# Tuning a minibinder against a bacterial SET domain protein

The target is a SET domain-containing protein from Candidatus Kaiserbacteria, and the sequence shown may be just one domain of it.

Target sequence: MSSEPHAVRPRPGLGSGLFAARRFLKGEFVVEYTGERIPTSYADTLSSRYLFEVDDAWTIDAGEERHKGRFVNHSCAPNCEASARGGRIFIHAARAIAAGEELTIDYGDEYFDEFIRPVGCKCRQCSEQ

The starting design is a 93-residue helical minibinder: VVLGPVSPIKRFLRLMLRLSRKKKKEYSFEEFEELMRRYMKAVYEQFLPDDMSEKEKKRLLKRFEKAREKKVKKLYKKYQKELKEILEEEAKQ

This is the structural model for those sequences.
């Protein structure tokens, strides 16, 4: 499948990341966090890496690599923002994004403190400090 | 509120509360700690890149385990408090 508005690339220390293949304007749709829609109570029993909770009832499991949203990594200074609508998760540009930039969101404080802080944050902002 | 991937510790807490309600059982700290250890270990292993060396994997897993150990006592107290609140609310209905 040819790369369209974004491409998956290696991200040392994080596995892979999703990168802009073209310019995005502020507010522009970037990618949907697609996956299997499962009950949140069932998701809580799983060890899957790519769970995105929509609400108390539903979670999206992006376990298969075809789901490009799973490659959006964390940043402390993200260029994208996720939002829920109609049981789905959409990721939009929070500012203008140049081709070649990694597409990132803020994973939230709880996730950060549990998974990122213990091993060190590798986002561009933390790496440049 | 930021929308992002859900915290595995939050998922573990919800799972423990659900199990306690179903079984009518408050888990002991020792049982809770062992269950948390097993749950979080499985989660941490899913986060490790396939191409990472076994030495690096062991080092990262040790860091994750240290982080878990620092949190388990506080999480158990939260579990006890929330379980009590849930059971008190159910008794009113």
């Amino acid at each position: 499948m040819s790369s369209e508005p974004h491409a998956v690339r290696p991200r040392p220390g994080l596995g892979s990341g999703l990168f802009a293949a073209r310019r995005f304007l502020k507010g522009e749709f970037v990618v949907e966090y697609t996956g299997e829609r499962i009950p949140t109570s069932y998701a809580d029993t799983l060890s899957s890496r790519y769970l995105f909770e929509v609400d108390d009832a539903w979670t999206i499991d992006a376990g298969e690599e075809r789901h490009k949203g799973r490659f959006v990594n964390h940043s402390c200074a993200p260029n994208c923002e996720a939002s829920a609508r109609g049981g789905r998760i959409f990721i939009h540009a929070a500012r203008a994004i140049a081709a070649g930039e990694e597409l990132t969101i803020d994973y939230g404080d709880e996730y950060f403190d549990e998974f990122i802080r213990p091993v060190g944050c590798k986002c561009r902002q933390c790496s440049e400090q | 509120v930021v929308l992002g991937p859900v915290s595995p510790i939050k998922r573990f807490l919800r799972l423990m509360l659900r199990l306690s309600r179903k079984k009518k059982k408050e888990y002991s700290f020792e049982e809770f700690e062992e269950l948390m250890r097993r749950y979080m270990k499985a989660v941490y292993e899913q986060f490790l890149p396939d191409d990472m060396s076994e030495k690096e994997k062991k080092r990262l897993l040790k860091r994750f385990e240290k982080a878990r150990e620092k949190k388990v006592k506080k999480l158990y107290k939260k579990y006890q408090k929330e379980l009590k609140e849930i059971l008190e609310e159910e008794a009113k209905q």

The site on the target includes an acidic patch at D44 and E53, the loop from L46 to R49, and the stretch from D106 to V119, which mixes acidic and aromatic side chains. The binder meets it with an N-terminal loop and three helices.

Every structure and outcome here comes from computational prediction, with no assay behind it. Each candidate is compared with the working design, the best one so far, and mutations always refer to the binder.

## 1. V6P/F47S

What happens with V6P in the N-terminal loop and F47S in helix 2? The pair is predicted to stabilize the complex and becomes the working design.

Where valine touched only target E53, proline also lies against target L51 and F52, and its ring may stiffen the loop. The serine keeps the contact with target F115 but gives up Y111, while the backbone hydrogen bond to target R49 passes to binder L48. Either mutation could account for the gain.

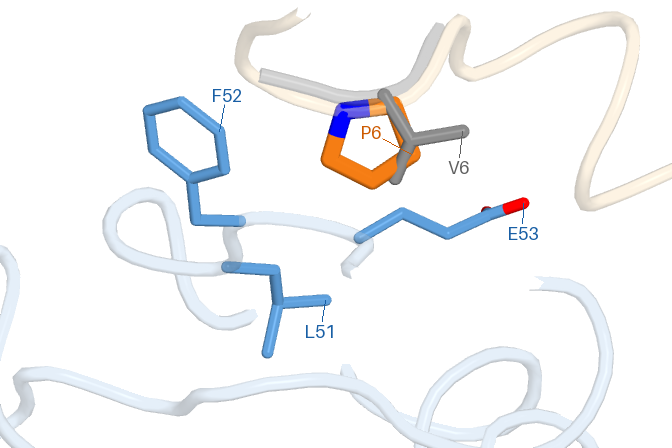
V6P beside target L51, F52 and E53, with the old side chain gray, the new one orange and target residues blue. Here and below, any dashes link polar atoms that lie close in one sampled model; the text follows the consensus of the predictions, so the two can differ.

## 2. S47N/P49N

How do two asparagines, S47N and P49N, fare at the end of helix 2 and just beyond? Predicted binding is about the same, so the working design stays.

Binder N47 gains a hydrogen bond to target Y111, and binder N49 one to target R49. However, the proline's packing on target L14 and G15 goes, as does binder L48's backbone bond. Gains and losses may cancel.

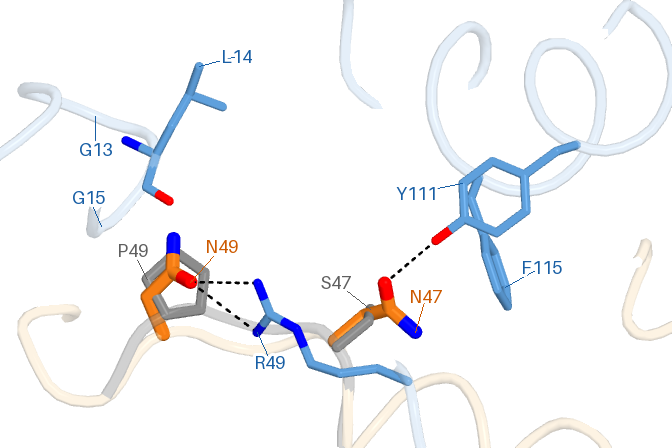
P49N and S47N with target G13, L14, G15, R49, Y111 and F115.

## 3. M40Y/L60F/F64W

Does the aromatic bulk of M40Y/L60F/F64W, in helices 2 and 3, matter? It is expected to make little difference and is not kept.

Binder Y40 hydrogen-bonds to target E114, W64 spreads over target F115, P118 and V119, and F60 touches V119 as leucine did. Meanwhile, binder S7, R63 and K71 lose hydrogen bonds, which may offset the added packing.

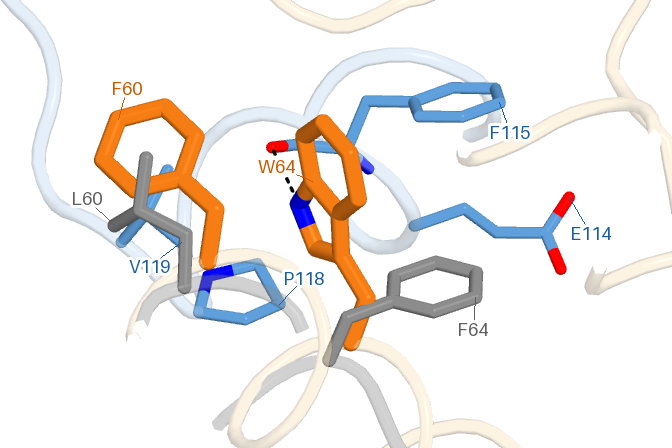
F64W and L60F near target E114, F115, P118 and V119.

## 4. P5E/P6T/R11A

What follows from P5E/P6T/R11A, spanning the N-terminal loop and helix 1? The set is predicted to destabilize the complex severely.

The candidate cannot be placed reliably, so only the old contacts offer clues. Binder P5 rested on target Y107 and Y111, and P6 on target L51 to E53. Binder R11 formed a salt bridge with target D44 and hydrogen-bonded to the target backbone at A43 and L46, which alanine's side chain cannot do. Any of these losses could matter.

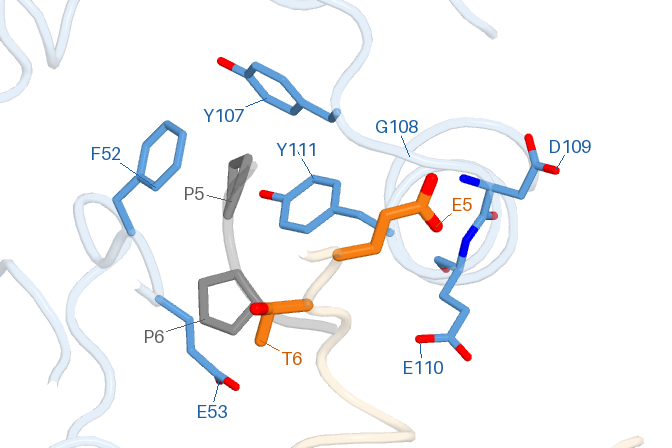
P6T and P5E, laid onto the earlier design's pose, near target F52, E53, Y107 and Y111.

## 5. Y39E/P49Y

Where does Y39E in helix 2, with P49Y in the following loop, leave the design? It is a poorer predicted binder.

Binder Y39 hydrogen-bonded to the backbone of target D44, whereas the shorter glutamate makes no lasting contact and brings negative charge toward an acidic patch. Binder Y49 gains contacts with target L14 and R49, but binder L48 and R63 lose hydrogen bonds. The loss at position 39 is a plausible cause, though it is not isolated.

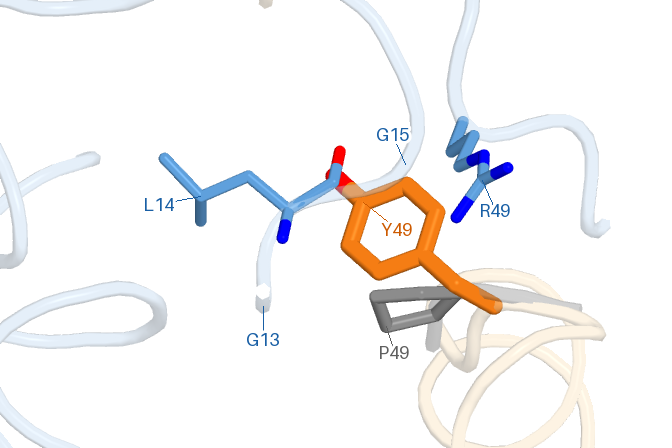
P49Y beside target G13, L14, G15 and R49.

## 6. R14H/K71Y

Can helices 1 and 3 accommodate R14H/K71Y? These mutations are expected to reduce affinity sharply.

Binder R14 formed salt bridges with target D44 and E53, while histidine, shorter and mostly uncharged, only grazes D44. Binder K71's hydrogen bond to the backbone of target D113 also disappears. That bond was lost in candidate 3 with no net cost, which points toward the arginine.

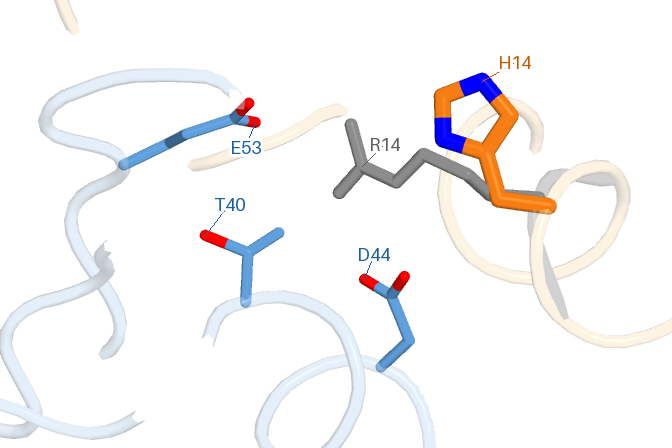
R14H with target T40, D44 and E53.

## 7. S7Q/R11L/Y39L

What is the effect of S7Q/R11L/Y39L, spread from the N-terminal loop to helix 2? It is expected to hurt badly, and no dependable binding arrangement emerges.

Binder S7 hydrogen-bonded to target E114, and R11 and Y39 both engaged target D44. Leucine offers neither charge nor a side-chain hydrogen bond, so it probably suits that polar patch poorly, although the individual effects cannot be separated.

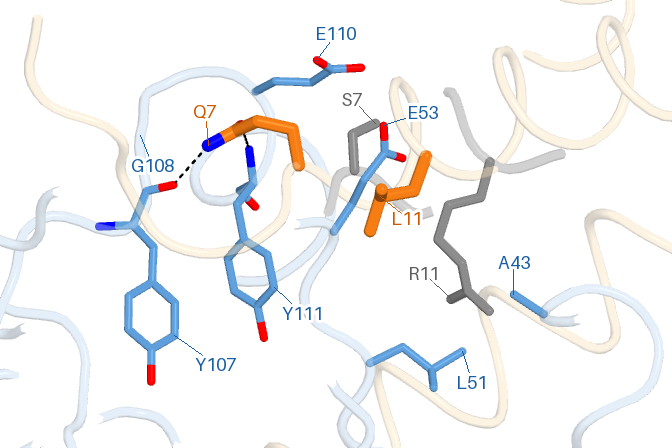
R11L and S7Q, laid onto the earlier design's pose, near target A43, L51, E53, E110 and Y111.

## 8. P8S/Q46H

Do P8S, at the start of helix 1, and Q46H, in helix 2, shift the balance? Expected affinity hardly moves, and neither is adopted.

Binder S8 bonds to target E114 through both backbone and side chain, and H46 hydrogen-bonds to target S47. Yet binder S7 loses its own bond to target E114, so the network seems to be rearranged more than strengthened.

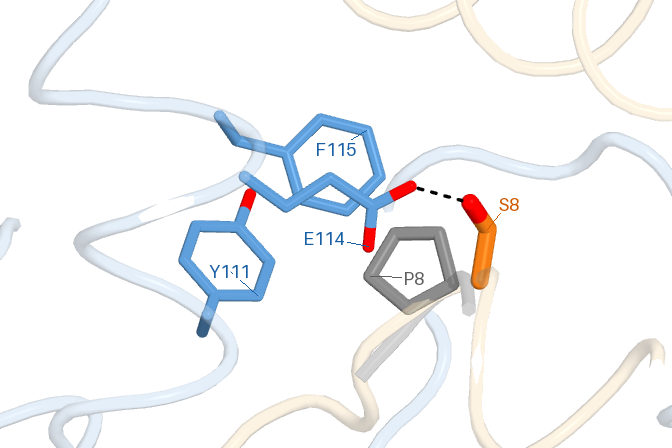
P8S beside target Y111, E114 and F115.

## 9. V2H/P8A/L60N

What comes of V2H/P8A/L60N, in the N-terminal loop and helices 1 and 3? The result is a better predicted binder and the new working design.

Valine only brushed target D106 to G108, but histidine lies along that stretch and hydrogen-bonds to the backbone of D106 and G108. Binder A8, unlike proline, has a backbone NH and bonds to target E114. Binder N60 still touches target V119, and K10 gains a salt bridge with target E110. Serine at position 8 made the same backbone bond without a net gain, so that bond alone may not explain the result.

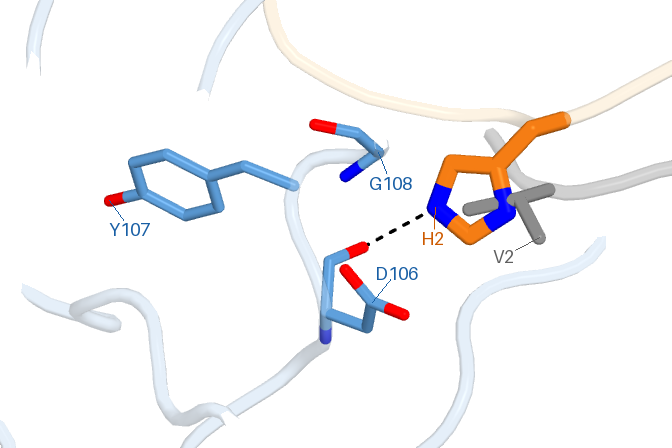
V2H against target D106, Y107 and G108.

## 10. P6V/A8P

What if P6V/A8P restores two starting residues? This is predicted to destabilize the complex.

Binder V6 loses touch with target L51, and P8 cannot donate the backbone bond to target E114. The salt bridges from binder K10 to target E110 and from binder R11 to target D44 also vanish. The two positions may together help seat helix 1.

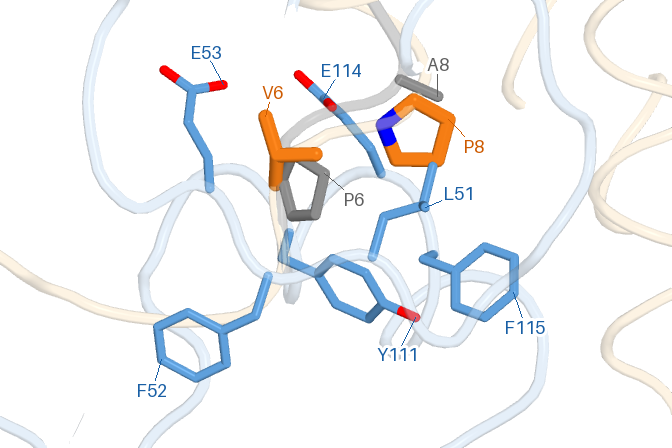
P6V and A8P with target L51, F52, E53, Y111, E114 and F115.

## 11. K10R/Q46N

How do the conservative mutations K10R and Q46N, in helices 1 and 2, compare? They are expected neither to help nor to hurt, so the working design stands.

Binder R10 pairs with target E53 as well as E110, and N46 hydrogen-bonds to target S47. Binder R63 and A67 lose contact with target P118, however. Exposed polar bonds compete with water and may add little.

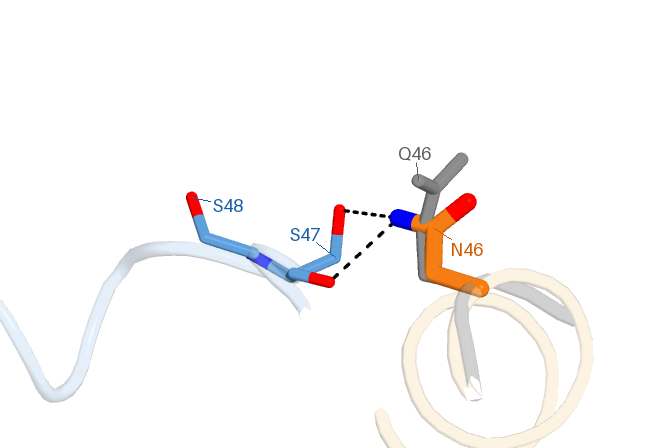
Q46N next to target S47 and S48.

## 12. Q46N/L48Q/P49S

And if Q46N comes with L48Q/P49S in the adjoining loop? Predicted affinity falls steeply, and the binder's position becomes uncertain.

Binder L48 made a backbone bond to target R49, and P49 rested on target L14. Q46N was tolerated in candidate 11, as was replacing the proline in candidate 2. Suspicion therefore falls on L48Q, the serine or the combination, perhaps through a change in loop shape.

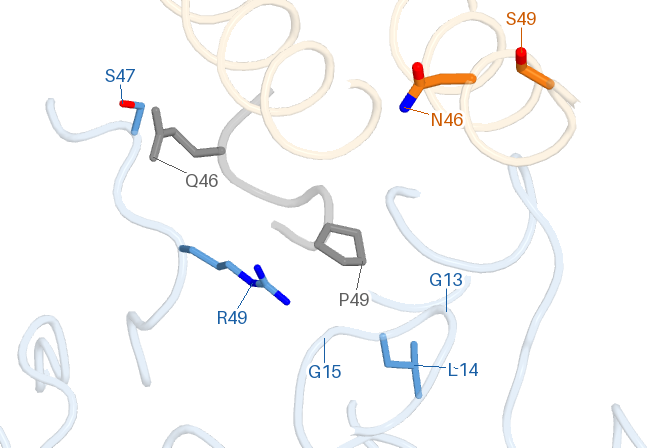
P49S and Q46N, laid onto the earlier design's pose, near target G13, L14, G15, S47 and R49.

## 13. P5Y/K10H

How does the design respond to P5Y in the N-terminal loop and K10H in helix 1? The pair is predicted to destabilize the complex greatly, leaving no trustworthy model of it.

Binder P5 sat against target Y107 and Y111, where a compact, rigid ring may fit better than a large aromatic one. Histidine is also unlikely to keep binder K10's salt bridge with target E110. The earlier working design managed without that bridge, making P5Y the likelier cause.

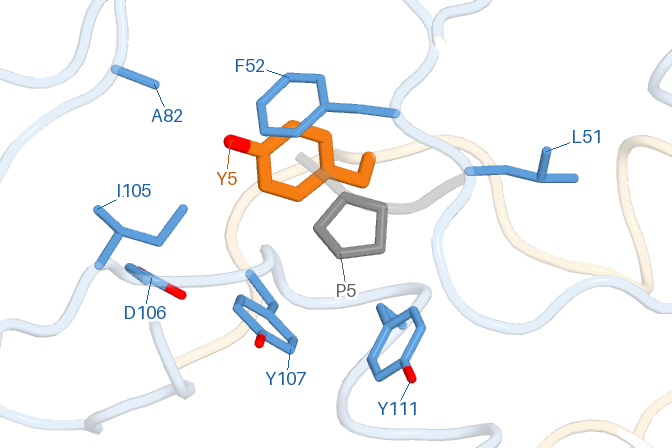
P5Y, laid onto the earlier design's pose, among target L51, F52, A82, Y107 and Y111.

## 14. R14E/A42S/S47Y

What do R14E in helix 1 and A42S/S47Y in helix 2 bring? Together they are expected to reduce affinity.

Binder E14 presents a negative charge to target D44 and E53, and the salt bridges are gone, along with binder R11's bridge to D44. Binder S42, like alanine, scarcely reaches the target. Binder Y47 adds contacts with target R49, Y111 and F115, which apparently do not compensate.

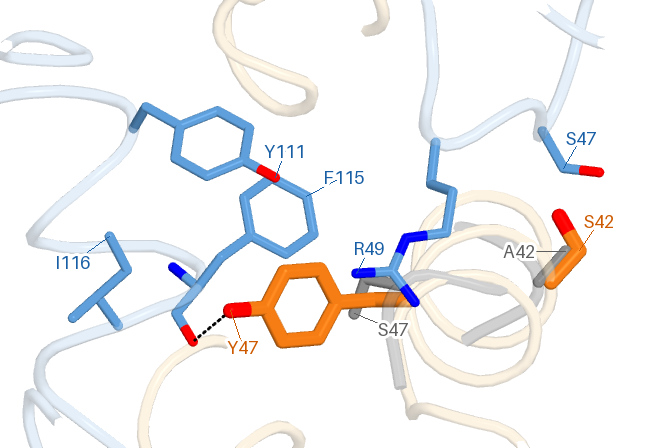
S47Y and A42S near target S47, R49, Y111, F115 and I116.

## 15. P6V/S47F/N60T

What happens when P6V/S47F undoes candidate 1 and N60T alters helix 3? The combination is expected to hurt.

Binder V6 gains a backbone bond with target L51, and F47 touches target R49, Y111 and F115, while T60 nearly loses target V119. As in candidate 10, binder K10 and R11 lose their salt bridges to target E110 and D44, though K10 now pairs with target E53. Both candidates carry P6V, suggesting that the proline helps position helix 1.

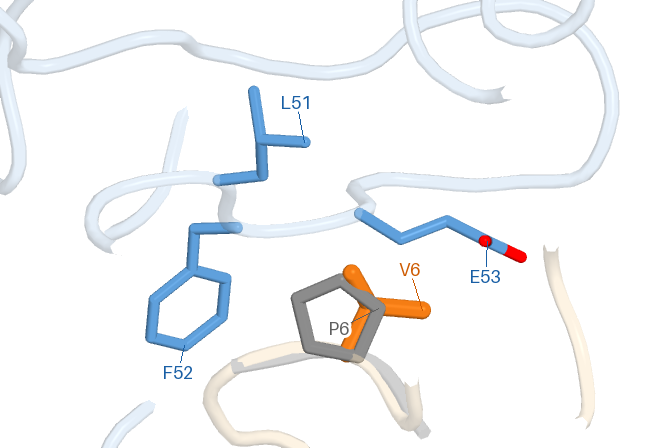
P6V beside target L51, F52 and E53.

## 16. P5M/A8L/R11M

How do the hydrophobic mutations P5M/A8L/R11M fare in the N-terminal loop and helix 1? They give a far poorer predicted binder, with no convincing placement on the target.

Methionine lacks both the rigidity of binder P5 and the charge with which binder R11 engaged target D44. Leucine may also crowd target E114 and F115, where binder A8 sat. Any or all could contribute.

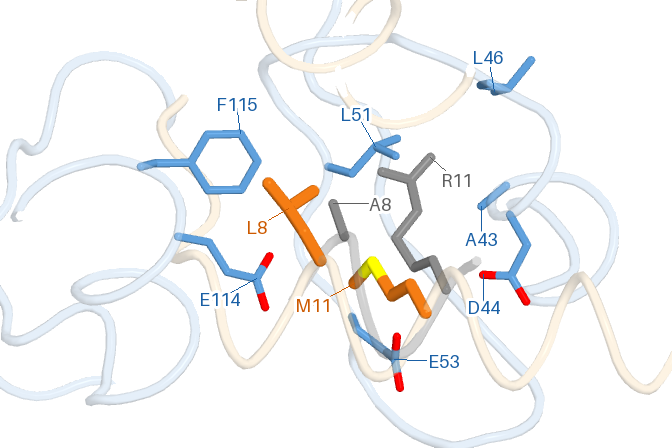
R11M and A8L, laid onto the earlier design's pose, near target A43, D44, L46, E114 and F115.

## What this target wants from a binder

The best design is candidate 9, which carries V2H/V6P/P8A/F47S/L60N. It is a better predicted binder than the start, and its interface is modelled with confidence.

Final sequence: VHLGPPSAIKRFLRLMLRLSRKKKKEYSFEEFEELMRRYMKAVYEQSLPDDMSEKEKKRNLKRFEKAREKKVKKLYKKYQKELKEILEEEAKQ

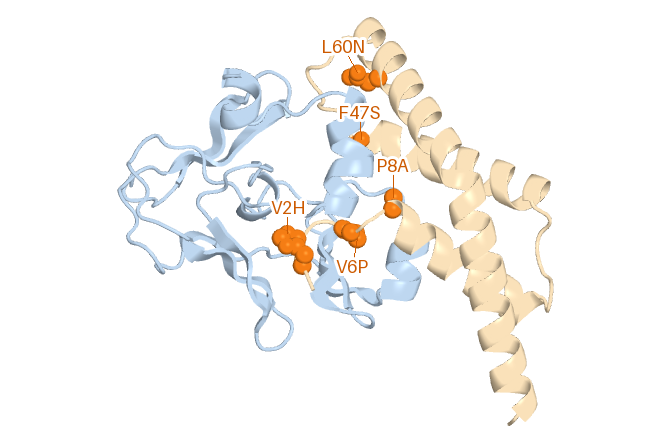
The whole final complex, with the target pale blue, the binder pale orange and side chains that differ from the start as orange spheres.

Because mutations always came in groups, preferences at single positions are inferences. The predictions favor long, positive side chains at binder positions 11 and 14, facing target D44 and E53, with binder Y39 bonding to the D44 backbone. They also favor prolines at binder positions 5 and 6, against target Y107 and Y111 and against L51 and E53, respectively. Every candidate that replaces binder P5, P6, R11, R14 or Y39 fares worse.

Around that core, the predictions favor histidine at binder position 2 for the target's D106 to G108 loop, a small residue with a backbone NH at 8 for target E114, and lysine or arginine at 10 for target E110. Serine or asparagine suits binder position 47, beside target F115, and the neighboring L48 is safest left alone.

The changes to avoid are neutral or acidic replacements for the two arginines, loss of the N-terminal prolines, and probably bulk at binder position 8. Larger aromatics facing target F115 to V119 and extra peripheral hydrogen bonds bring no predicted gain.